# Substitutions in a nanobody against a GNAT family N-acetyltransferase

An arginine on a loop of the target, a GNAT family N-acetyltransferase, stood out at the binding site. In the starting model it met the nanobody's CDR3 through its charge, its nonpolar stem and hydrogen bonds. All structures, and all gains, losses and ties described here, were computed rather than measured.

Target sequence: MPDRSAVTIRAATRADVPGLSVMLQELVAAGKRTRPADEDFVLATYVAHPDGISCFVAEAGDGQLLGLQALSLAGAVNPYGTPEGWGIIGTHVSPDAARRGVGKGLFAATRAAAQAAGLPAIEAYIGAANAEGLGYYDAMGFRTWRTPEGVVCKRHDLPA

Starting nanobody: QVQLVESGGGSVQAGGSLRLSCAASGYTDSIYVMGWFRQAPGKEREGVAALNRDGSRTYYADSVKGRFTVSLDNAKNTVYLQMNSLKPEDTALYYCAADIPDDTSYSGAGGFAYWGQGTQVTVSA

Structure prediction before any mutation:
């Protein structure tokens, strides 16, 4: 089927935590995720992150959660080495939704939130072997600017 | 999967020193960075210091530079925070944090994946 099903991009709420956990556990079962996927982790890391700027979800017409994209504010101490004051972006898409183009809609919303927050740039910290992630951020207009061992970091600058 | 246990907190007069420790256990081989955060009552949690396991990066909050030193004993999977010239403003609950790579998503966000329960540091005037 062509990817024409109704997909809604909207801000996550606490009510989304169980559905997001299910989606992330599907990635664990597919061998695509090693980080925690339980509801407490989802709440603390994506939906109610203390430094969170936004968390958008992609929702199918039947209510299935197809993806999430989280943006947080980089502090001076962060695990990625992202410059303080930039945004740190993370994107997780259901295996069932990989061909449905939800990532473009997610980034349109996230970019708008980053602009509204006055961020100078957004960084994606991507495993060097992660061809899917590298391709996605290239398509969203990110460019490589540093390559720590085993990692490619891509940036998206925002107008002042 | 990864457990972090802090120790070494306590009470000290201003100008004094304390050394915090945080031992990591469980699935520790993938940990690439460890660090320290603190939260004072009524304030947001803030990063204090962190370092990469391979020694490539070390970070300090401006408020602690020159006074605090973060270090790591890889053989013991233990990160330390040496806190010198302590001030009442350093009074807080100090948390250890650690992260692992997120190599199975487009990219990871949300900061450190694992956290300890915290150890209290109290600095009296």
């Amino acid at each position: 089927m062509p990817d024409r099903s109704a997909v809604t991009i909207r801000a996550a709420t606490r009510a989304d935590v169980p559905g997001l956990s299910v989606m992330l556990q599907e990635l664990v079962a597919a061998g695509k995720r090693t980080r925690p996927a339980d509801e407490d982790f989802v709440l603390a890391t994506y939906v109610a992150h203390p430094d969170g700027i936004s968390c958008f979800v992609a929702e199918a017409g039947d209510g299935q959660l197809l993806g999430l994209q989280a943006l947080s504010l980089a502090g001076a101490v962060n695990p990625y080495g992202t410059p303080e004051g930039w945004g740190i972006i993370g994107t997780h898409v259901s295996p069932d939704a990989a061909r449905r183009g939800v990532g473009k809609g997610l980034f349109a919303a996230t970019r708008a939130a980053a602009q509204a927050a006055g961020l100078p740039a957004i960084e994606a910290y991507i495993g060097a072997a992660n061809a899917e992630g590298l391709g996605y951020y290239d398509a969203m207009g990110f460019r490589t600017w540093r390559t720590p061992e085993g990692v490619v970091c891509k940036r998206h600058d925002l107008p002042a | 999967q990864v457990q972090l246990v802090e120790s070494g907190g306590g009470s000290v007069q201003a100008g004094g020193s304390l050394r915090l420790s945080c031992a990591a256990s469980g699935y520790t081989d993938s940990i690439y960075v460890m660090g320290w955060f603190r939260q004072a009552p009524g304030k947001e949690r803030e990063g204090v210091a962190a370092l990469n396991r391979d020694g490539s990066r070390t970070y300090y909050a401006d408020s602690v530079k020159g006074r605090f030193t973060v270090s790591l004993d890889n053989a013991k999977n233990t990160v330390y925070l040496q806190m010198n010239s302590l001030k009442p403003e350093d009074t807080a609950l100090y948390y250890c944090a650690a992260d692992i790579p997120d190599d199975t998503s487009y990219s990871g966000a949300g900061g450190f994946a694992y956290w300890g329960q915290g150890t209290q540091v109290t600095v009296s005037a």

Residues are numbered sequentially along each chain, not by an antibody scheme. Every substitution was made in the binder, and each variant was compared with the template, meaning the best design up to that point.

## T104E and A113D

Binder T104, in CDR3, lay against target K32 and R33 and hydrogen-bonded to their backbone, while binder A113 touched target F41. In the T104E/A113D variant, the predicted bond with the target was far weaker than in the template. No reliable pose emerged. A carboxylate beside a phenyl ring could be costly, as could losing the threonine hydroxyl, but the effects were not separated.

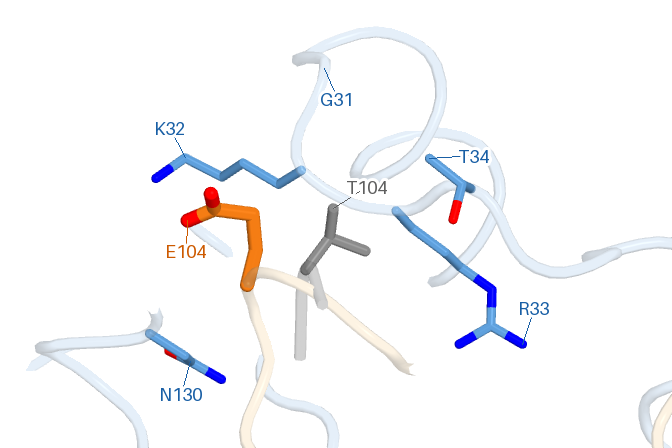
T104E near target K32, R33 and T34, with the old side chain in gray, the new one in orange and target residues in blue. Here and below, any dashes link polar atoms that lie close in one sampled model; the text counts only contacts that most of the models share.

## D99E

Binder D99, in CDR3, formed a salt bridge with target R35, the loop arginine, and touched target P79. With D99E applied, binding was predicted to fall sharply, and the complex could not be modelled with confidence. The charge was unchanged, so this template may have had trouble accommodating the extra methylene.

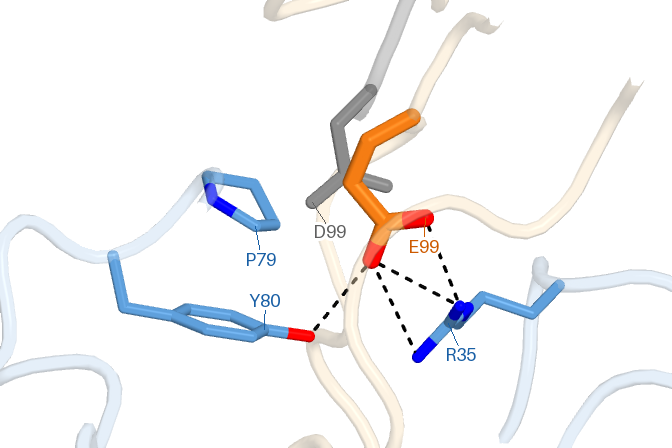
D99E with target R35, P79 and Y80.

## R57K and I100V

Binder R57, in CDR2, hydrogen-bonded to the backbone of target Y80 and sat near the like charge of target R146. Binder I100, in CDR3, rested on target R35 and bonded to it through its main chain. Our model estimated that R57K with I100V diminished binding. K57 made no consistent contact, and V100 kept only the hydrogen bond. Either loss could have contributed, and the starting design remained the template.

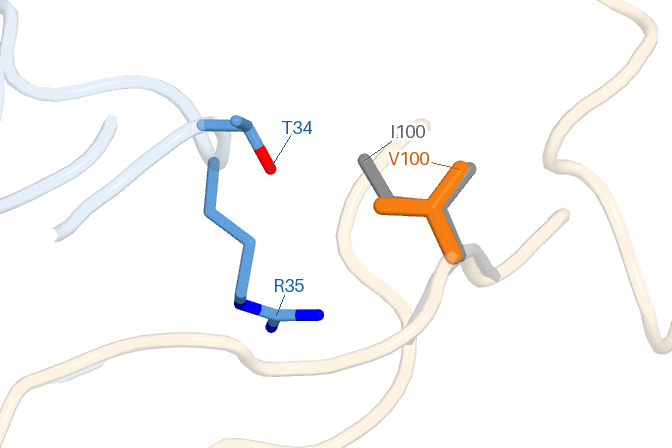
I100V beside target T34 and R35.

## G110A and Y114R

In CDR3, the backbone of binder G110 hydrogen-bonded to target H49, and binder Y114 lay against target P36. The G110A/Y114R variant had a much weaker computed bond with the target than the template did. Its placement was uncertain. The added methyl may have crowded the loop, or the arginine may have been a poor replacement for a ring against proline.

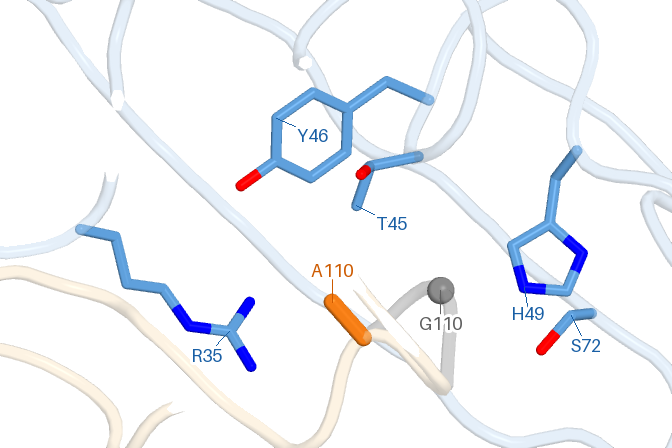
G110A among target R35, T45, Y46 and H49.

## F112H

Binder F112, in CDR3, rested against target N78 and P79. When F112H was applied, predicted binding dropped steeply, and no trustworthy pose was found. Histidine is smaller and more polar than phenylalanine, which suggested that this spot needed a nonpolar ring.

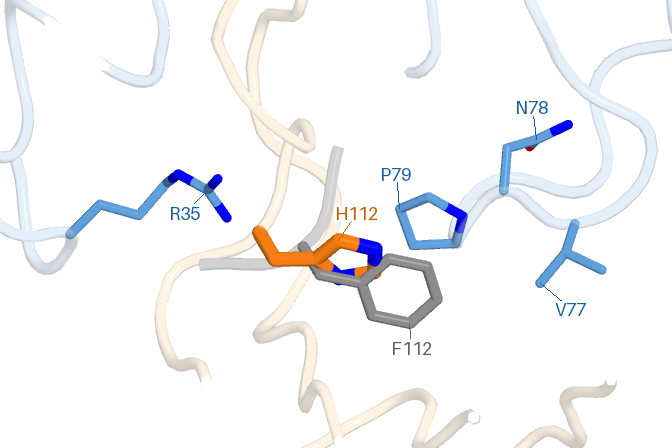
F112H, laid onto the earlier design's pose, with target V77, N78 and P79.

## P101I and G108R

Both CDR3 residues made only glancing contact, binder P101 with target T34 and R35, and binder G108 with target Y80, I89, G90 and Y125. Our model estimated that P101I with G108R boosted binding, and this variant became the template.

R108 lay against target Y80 and Y125 and formed a backbone-to-backbone hydrogen bond with Y125, while I101 only brushed target T34. Binder D102 and A109 gained hydrogen bonds to the target's T34–R35 segment, and binder Y32 and I100 lost theirs to the target. Arginine's long, flat-ended side chain suits tyrosine rings and was a plausible source of the gain, although removing the proline may also have let the loop settle.

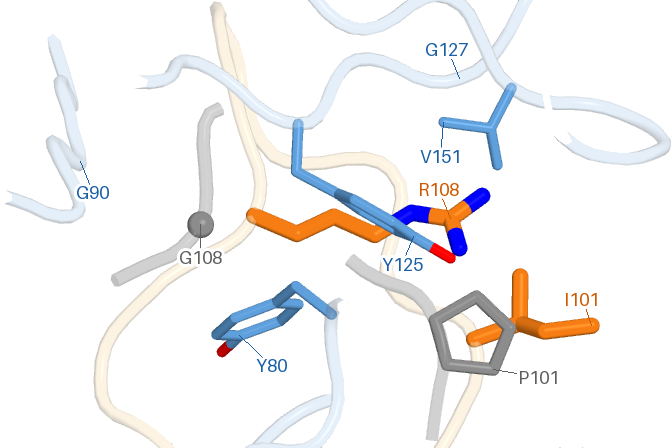
The G108R/P101I variant, with target Y80, G90 and Y125.

## G110D and F112Y

Binder G110 bonded through its backbone to target H49, and binder F112 covered target N78 and P79. In the G110D/F112Y variant, the modelled bond was far weaker than in the template. No dependable pose was obtained. Both substitutions added bulk and polarity to a stretch that may have had room for neither.

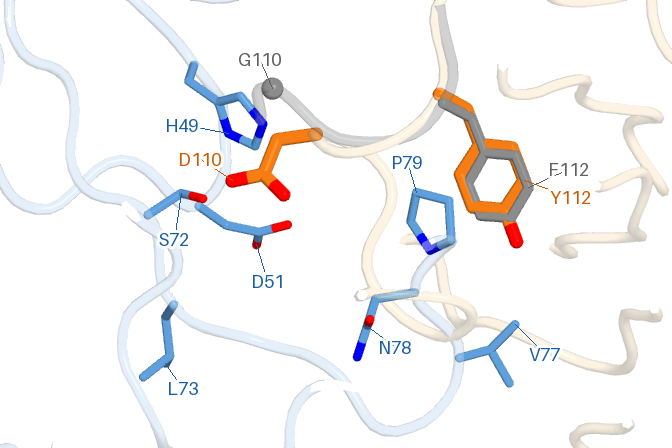
F112Y and G110D, laid onto the earlier design's pose, near target H49, N78 and P79.

## D102E and Y106K

Binder D102, in CDR3, touched target R33 and R35 and hydrogen-bonded to target T34. Binder Y106, in the same loop, sat between target strand residues T91 and V93 and helix residues E132, G133, Y136 and Y137. With D102E and Y106K applied, binding was expected to go down.

E102 formed a salt bridge with target R35, and K106 formed one with target E132. However, E102 lost the bonds to T34, and K106 no longer reached V93 or Y137. The exposed charge pairs apparently did not repay the loss of a close fit.

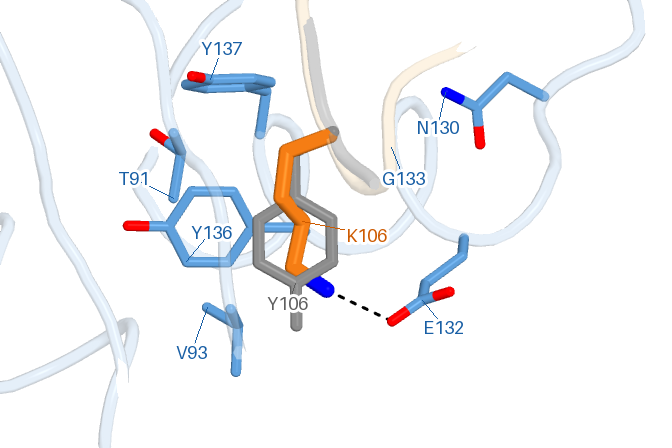
Y106K with target T91, V93, E132, Y136 and Y137.

## R108G and G110R

Binder R108 lay against target Y80 and Y125, and binder G110 bonded to target H49. Our model estimated that R108G with G110R greatly diminished binding. G108 only skimmed the surface, while R110 touched target G90 and bonded through its backbone to target Y80 instead of H49. Binder Y106 also lost contact with target G133 and Y137, suggesting that relocating the arginine had shifted the loop.

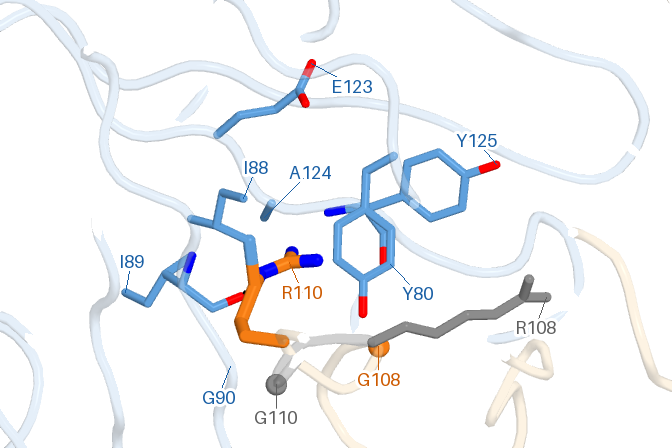
G110R and R108G with target Y80, I89, G90 and Y125.

## G110S

This substitution changed only binder G110, the backbone partner of target H49. In the G110S variant, the predicted bond was much weaker than in the template. S110 lost the hydrogen bond and made just faint contact with target R35, T45 and Y80. Since even serine was costly, the position probably required glycine's small size or its unusual backbone freedom.

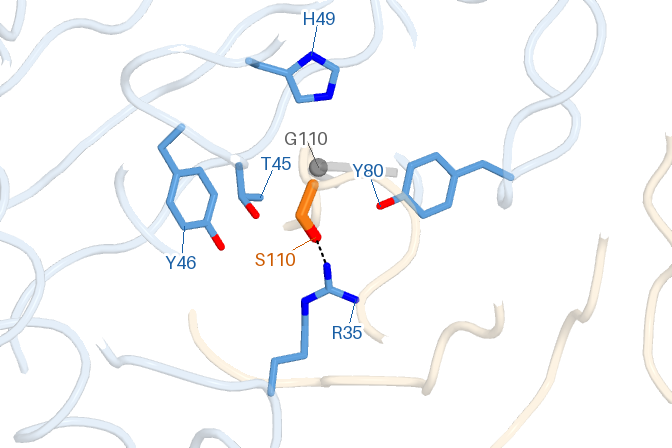
G110S among target R35, T45, H49 and Y80.

## Y106H and S107L

Binder Y106 lay between the target's strand and helix. Its neighbour S107 hydrogen-bonded to target Y137 and the backbone of target I89, and touched target A124. When Y106H and S107L were applied, computed binding fell heavily, and the nanobody could not be placed reliably. Histidine offers less surface than tyrosine, and leucine cannot make serine's side-chain hydrogen bonds, so either could have been responsible.

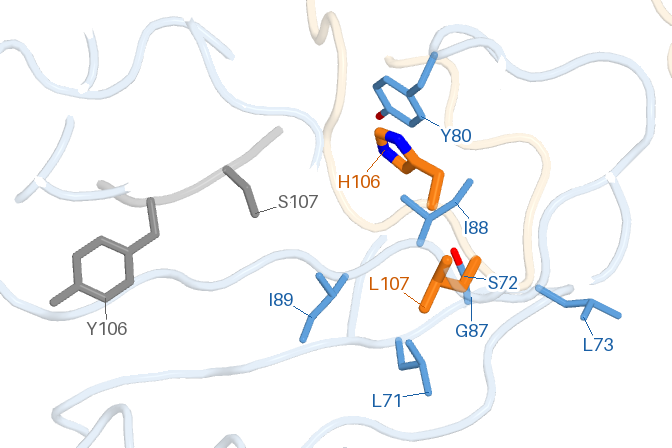
Y106H and S107L, laid onto the earlier design's pose, with target Y80, I88 and I89.

## I100V

Binder I100 now lay against target T34 and R35. Our model estimated that I100V alone boosted binding, and it was carried forward with P101I and G108R.

V100 touched the same residues. Elsewhere, binder A113 reached target R35, and binder Y114 gained a hydrogen bond to the backbone of target T34. The shorter side chain may have let these neighbours move closer. Its earlier loss had come alongside R57K and on a different template, so that result had not tested valine alone.

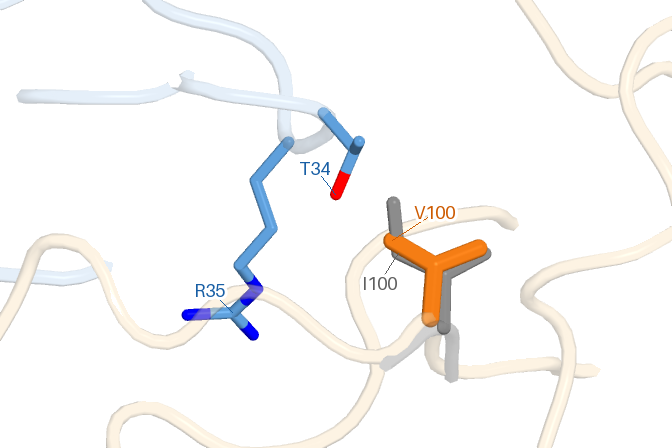
I100V with target T34 and R35.

## Y59F and Y106T

Binder Y59, in CDR2, touched target G81, while binder Y106 still spanned target T91, V93 and the helix from E132 to Y137. The Y59F/Y106T variant had a far weaker predicted bond than the template. F59 added contact with target V77, but T106 was left touching target G133 and bonding to the backbone of target T91. Binder V100 and D102 also lost contacts. The missing ring at 106 seemed the likelier cause, though it was not isolated.

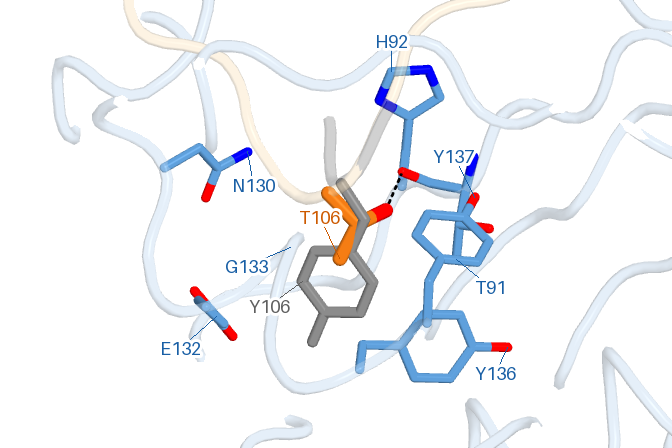
Y106T with target T91, G133, Y136 and Y137.

## D99E with V100, I101 and R108 in place

Binder D99 still formed its salt bridge with target R35 but no longer touched target P79. With D99E applied here, predicted binding stayed about flat, and the template kept its aspartate. E99 preserved the bridge, touched P79 and hydrogen-bonded to target Y80, while binder V100 lost contact with target T34. The same substitution had been very costly in the starting design, so the altered CDR3 may have accommodated the longer acid better.

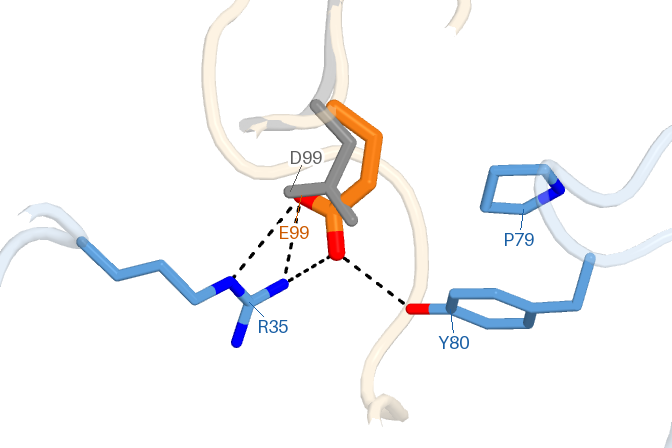
D99E with target R35, P79 and Y80.

## R57Y and Y59M

Binder R57 had lost its earlier hydrogen bond and merely sat near the positive charge of target R146. Binder Y59 touched target G81. Our model estimated that R57Y with Y59M boosted binding, and both entered the template.

Y57 lay against target P79, Y80, G81, Y125 and P148, hydrogen-bonding to Y125 and the backbone of P79. M59 reached target V77, N78 and G81, and binder D54 gained a bond to the backbone of target E149. Trading a repulsive charge for a ring probably suited this proline- and tyrosine-rich patch, but the flexible methionine may have contributed too.

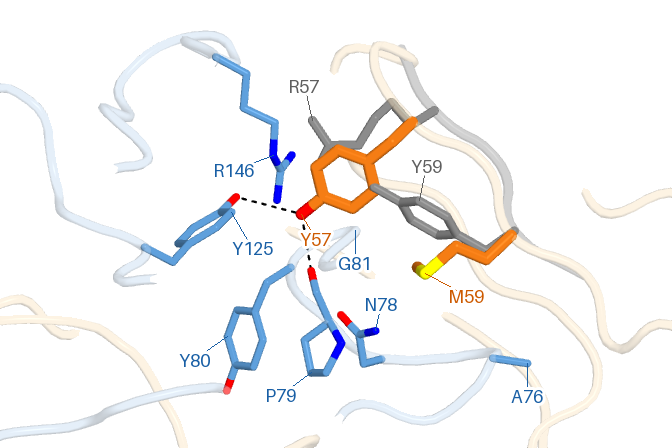
R57Y and Y59M with target N78, P79, G81, Y125 and R146.

## D99N and D102G

Binder D99 formed a salt bridge with target R35. Binder D102 formed one with target R33 and hydrogen-bonded to the backbone of target T34 and R35. In the D99N/D102G variant, the computed bond was far weaker than in the template.

N99 touched only target P79, and G102 bonded to T34 through its backbone. Binder D103 took over salt bridges with both arginines but gave up its hold on target N130. One displaced acid apparently could not replace the two removed.

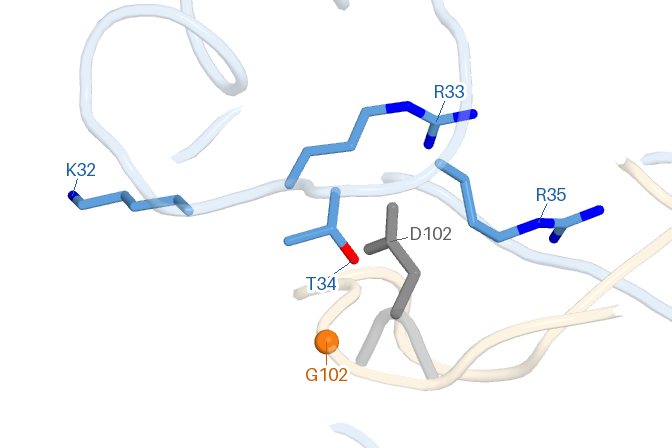
D102G beside target R33, T34 and R35.

## F112I

Binder F112 still rested on target N78 and P79. When F112I was applied, predicted binding went down sharply. I112 touched only P79, binder framework residue F37 lost target V77, and binder D102 lost its bonds to the target backbone. Together with F112H, this suggested that the position needed both phenylalanine's broad, flat shape and its nonpolar character.

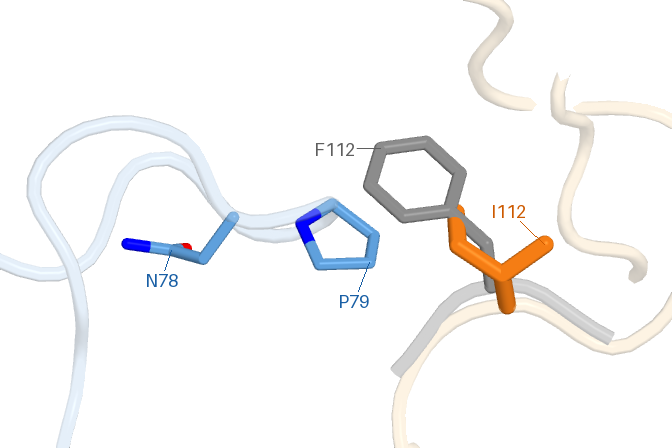
F112I with target N78 and P79.

## What the predictions favor

The best design carried R57Y, Y59M, I100V, P101I and G108R. It was predicted to bind far better than the starting nanobody, with a confidently modelled interface.

Final nanobody: QVQLVESGGGSVQAGGSLRLSCAASGYTDSIYVMGWFRQAPGKEREGVAALNRDGSYTMYADSVKGRFTVSLDNAKNTVYLQMNSLKPEDTALYYCAADVIDDTSYSRAGGFAYWGQGTQVTVSA

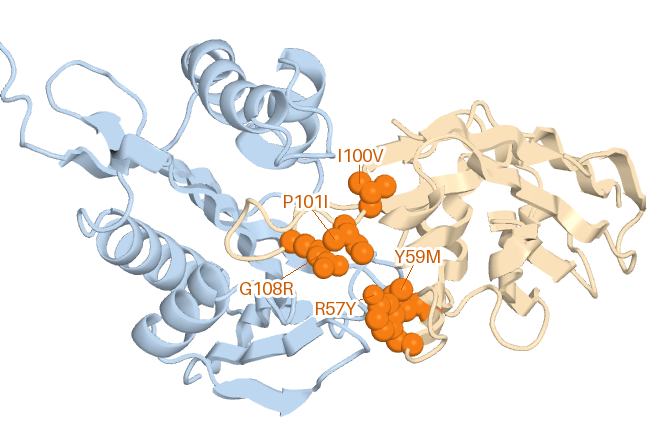
The final complex, with the target in pale blue, the binder in pale orange and side chains that differ from the start as orange spheres.

The predictions favored acids at binder 99 and 102, facing target R35 and R33, with aspartate the safer choice at 99. They favored tyrosine at binder 106, between the target's strand and helix, next to a small hydrogen-bonding serine at 107. Binder 108 was best served by arginine against target Y80 and Y125, and binder 57 and 59 by tyrosine and methionine over the target's V77–G81 loop. These preferences came largely from paired substitutions. Single substitutions supported glycine at binder 110, phenylalanine at 112 and, once I101 and R108 were present, valine at 100.

The predictions argued against any tested side chain at binder 110, a polar or branched replacement at 112, and removing both acids from the target's basic loop. They also disfavored giving up close contacts for new salt bridges, or assuming that a conservative substitution would behave alike on every template.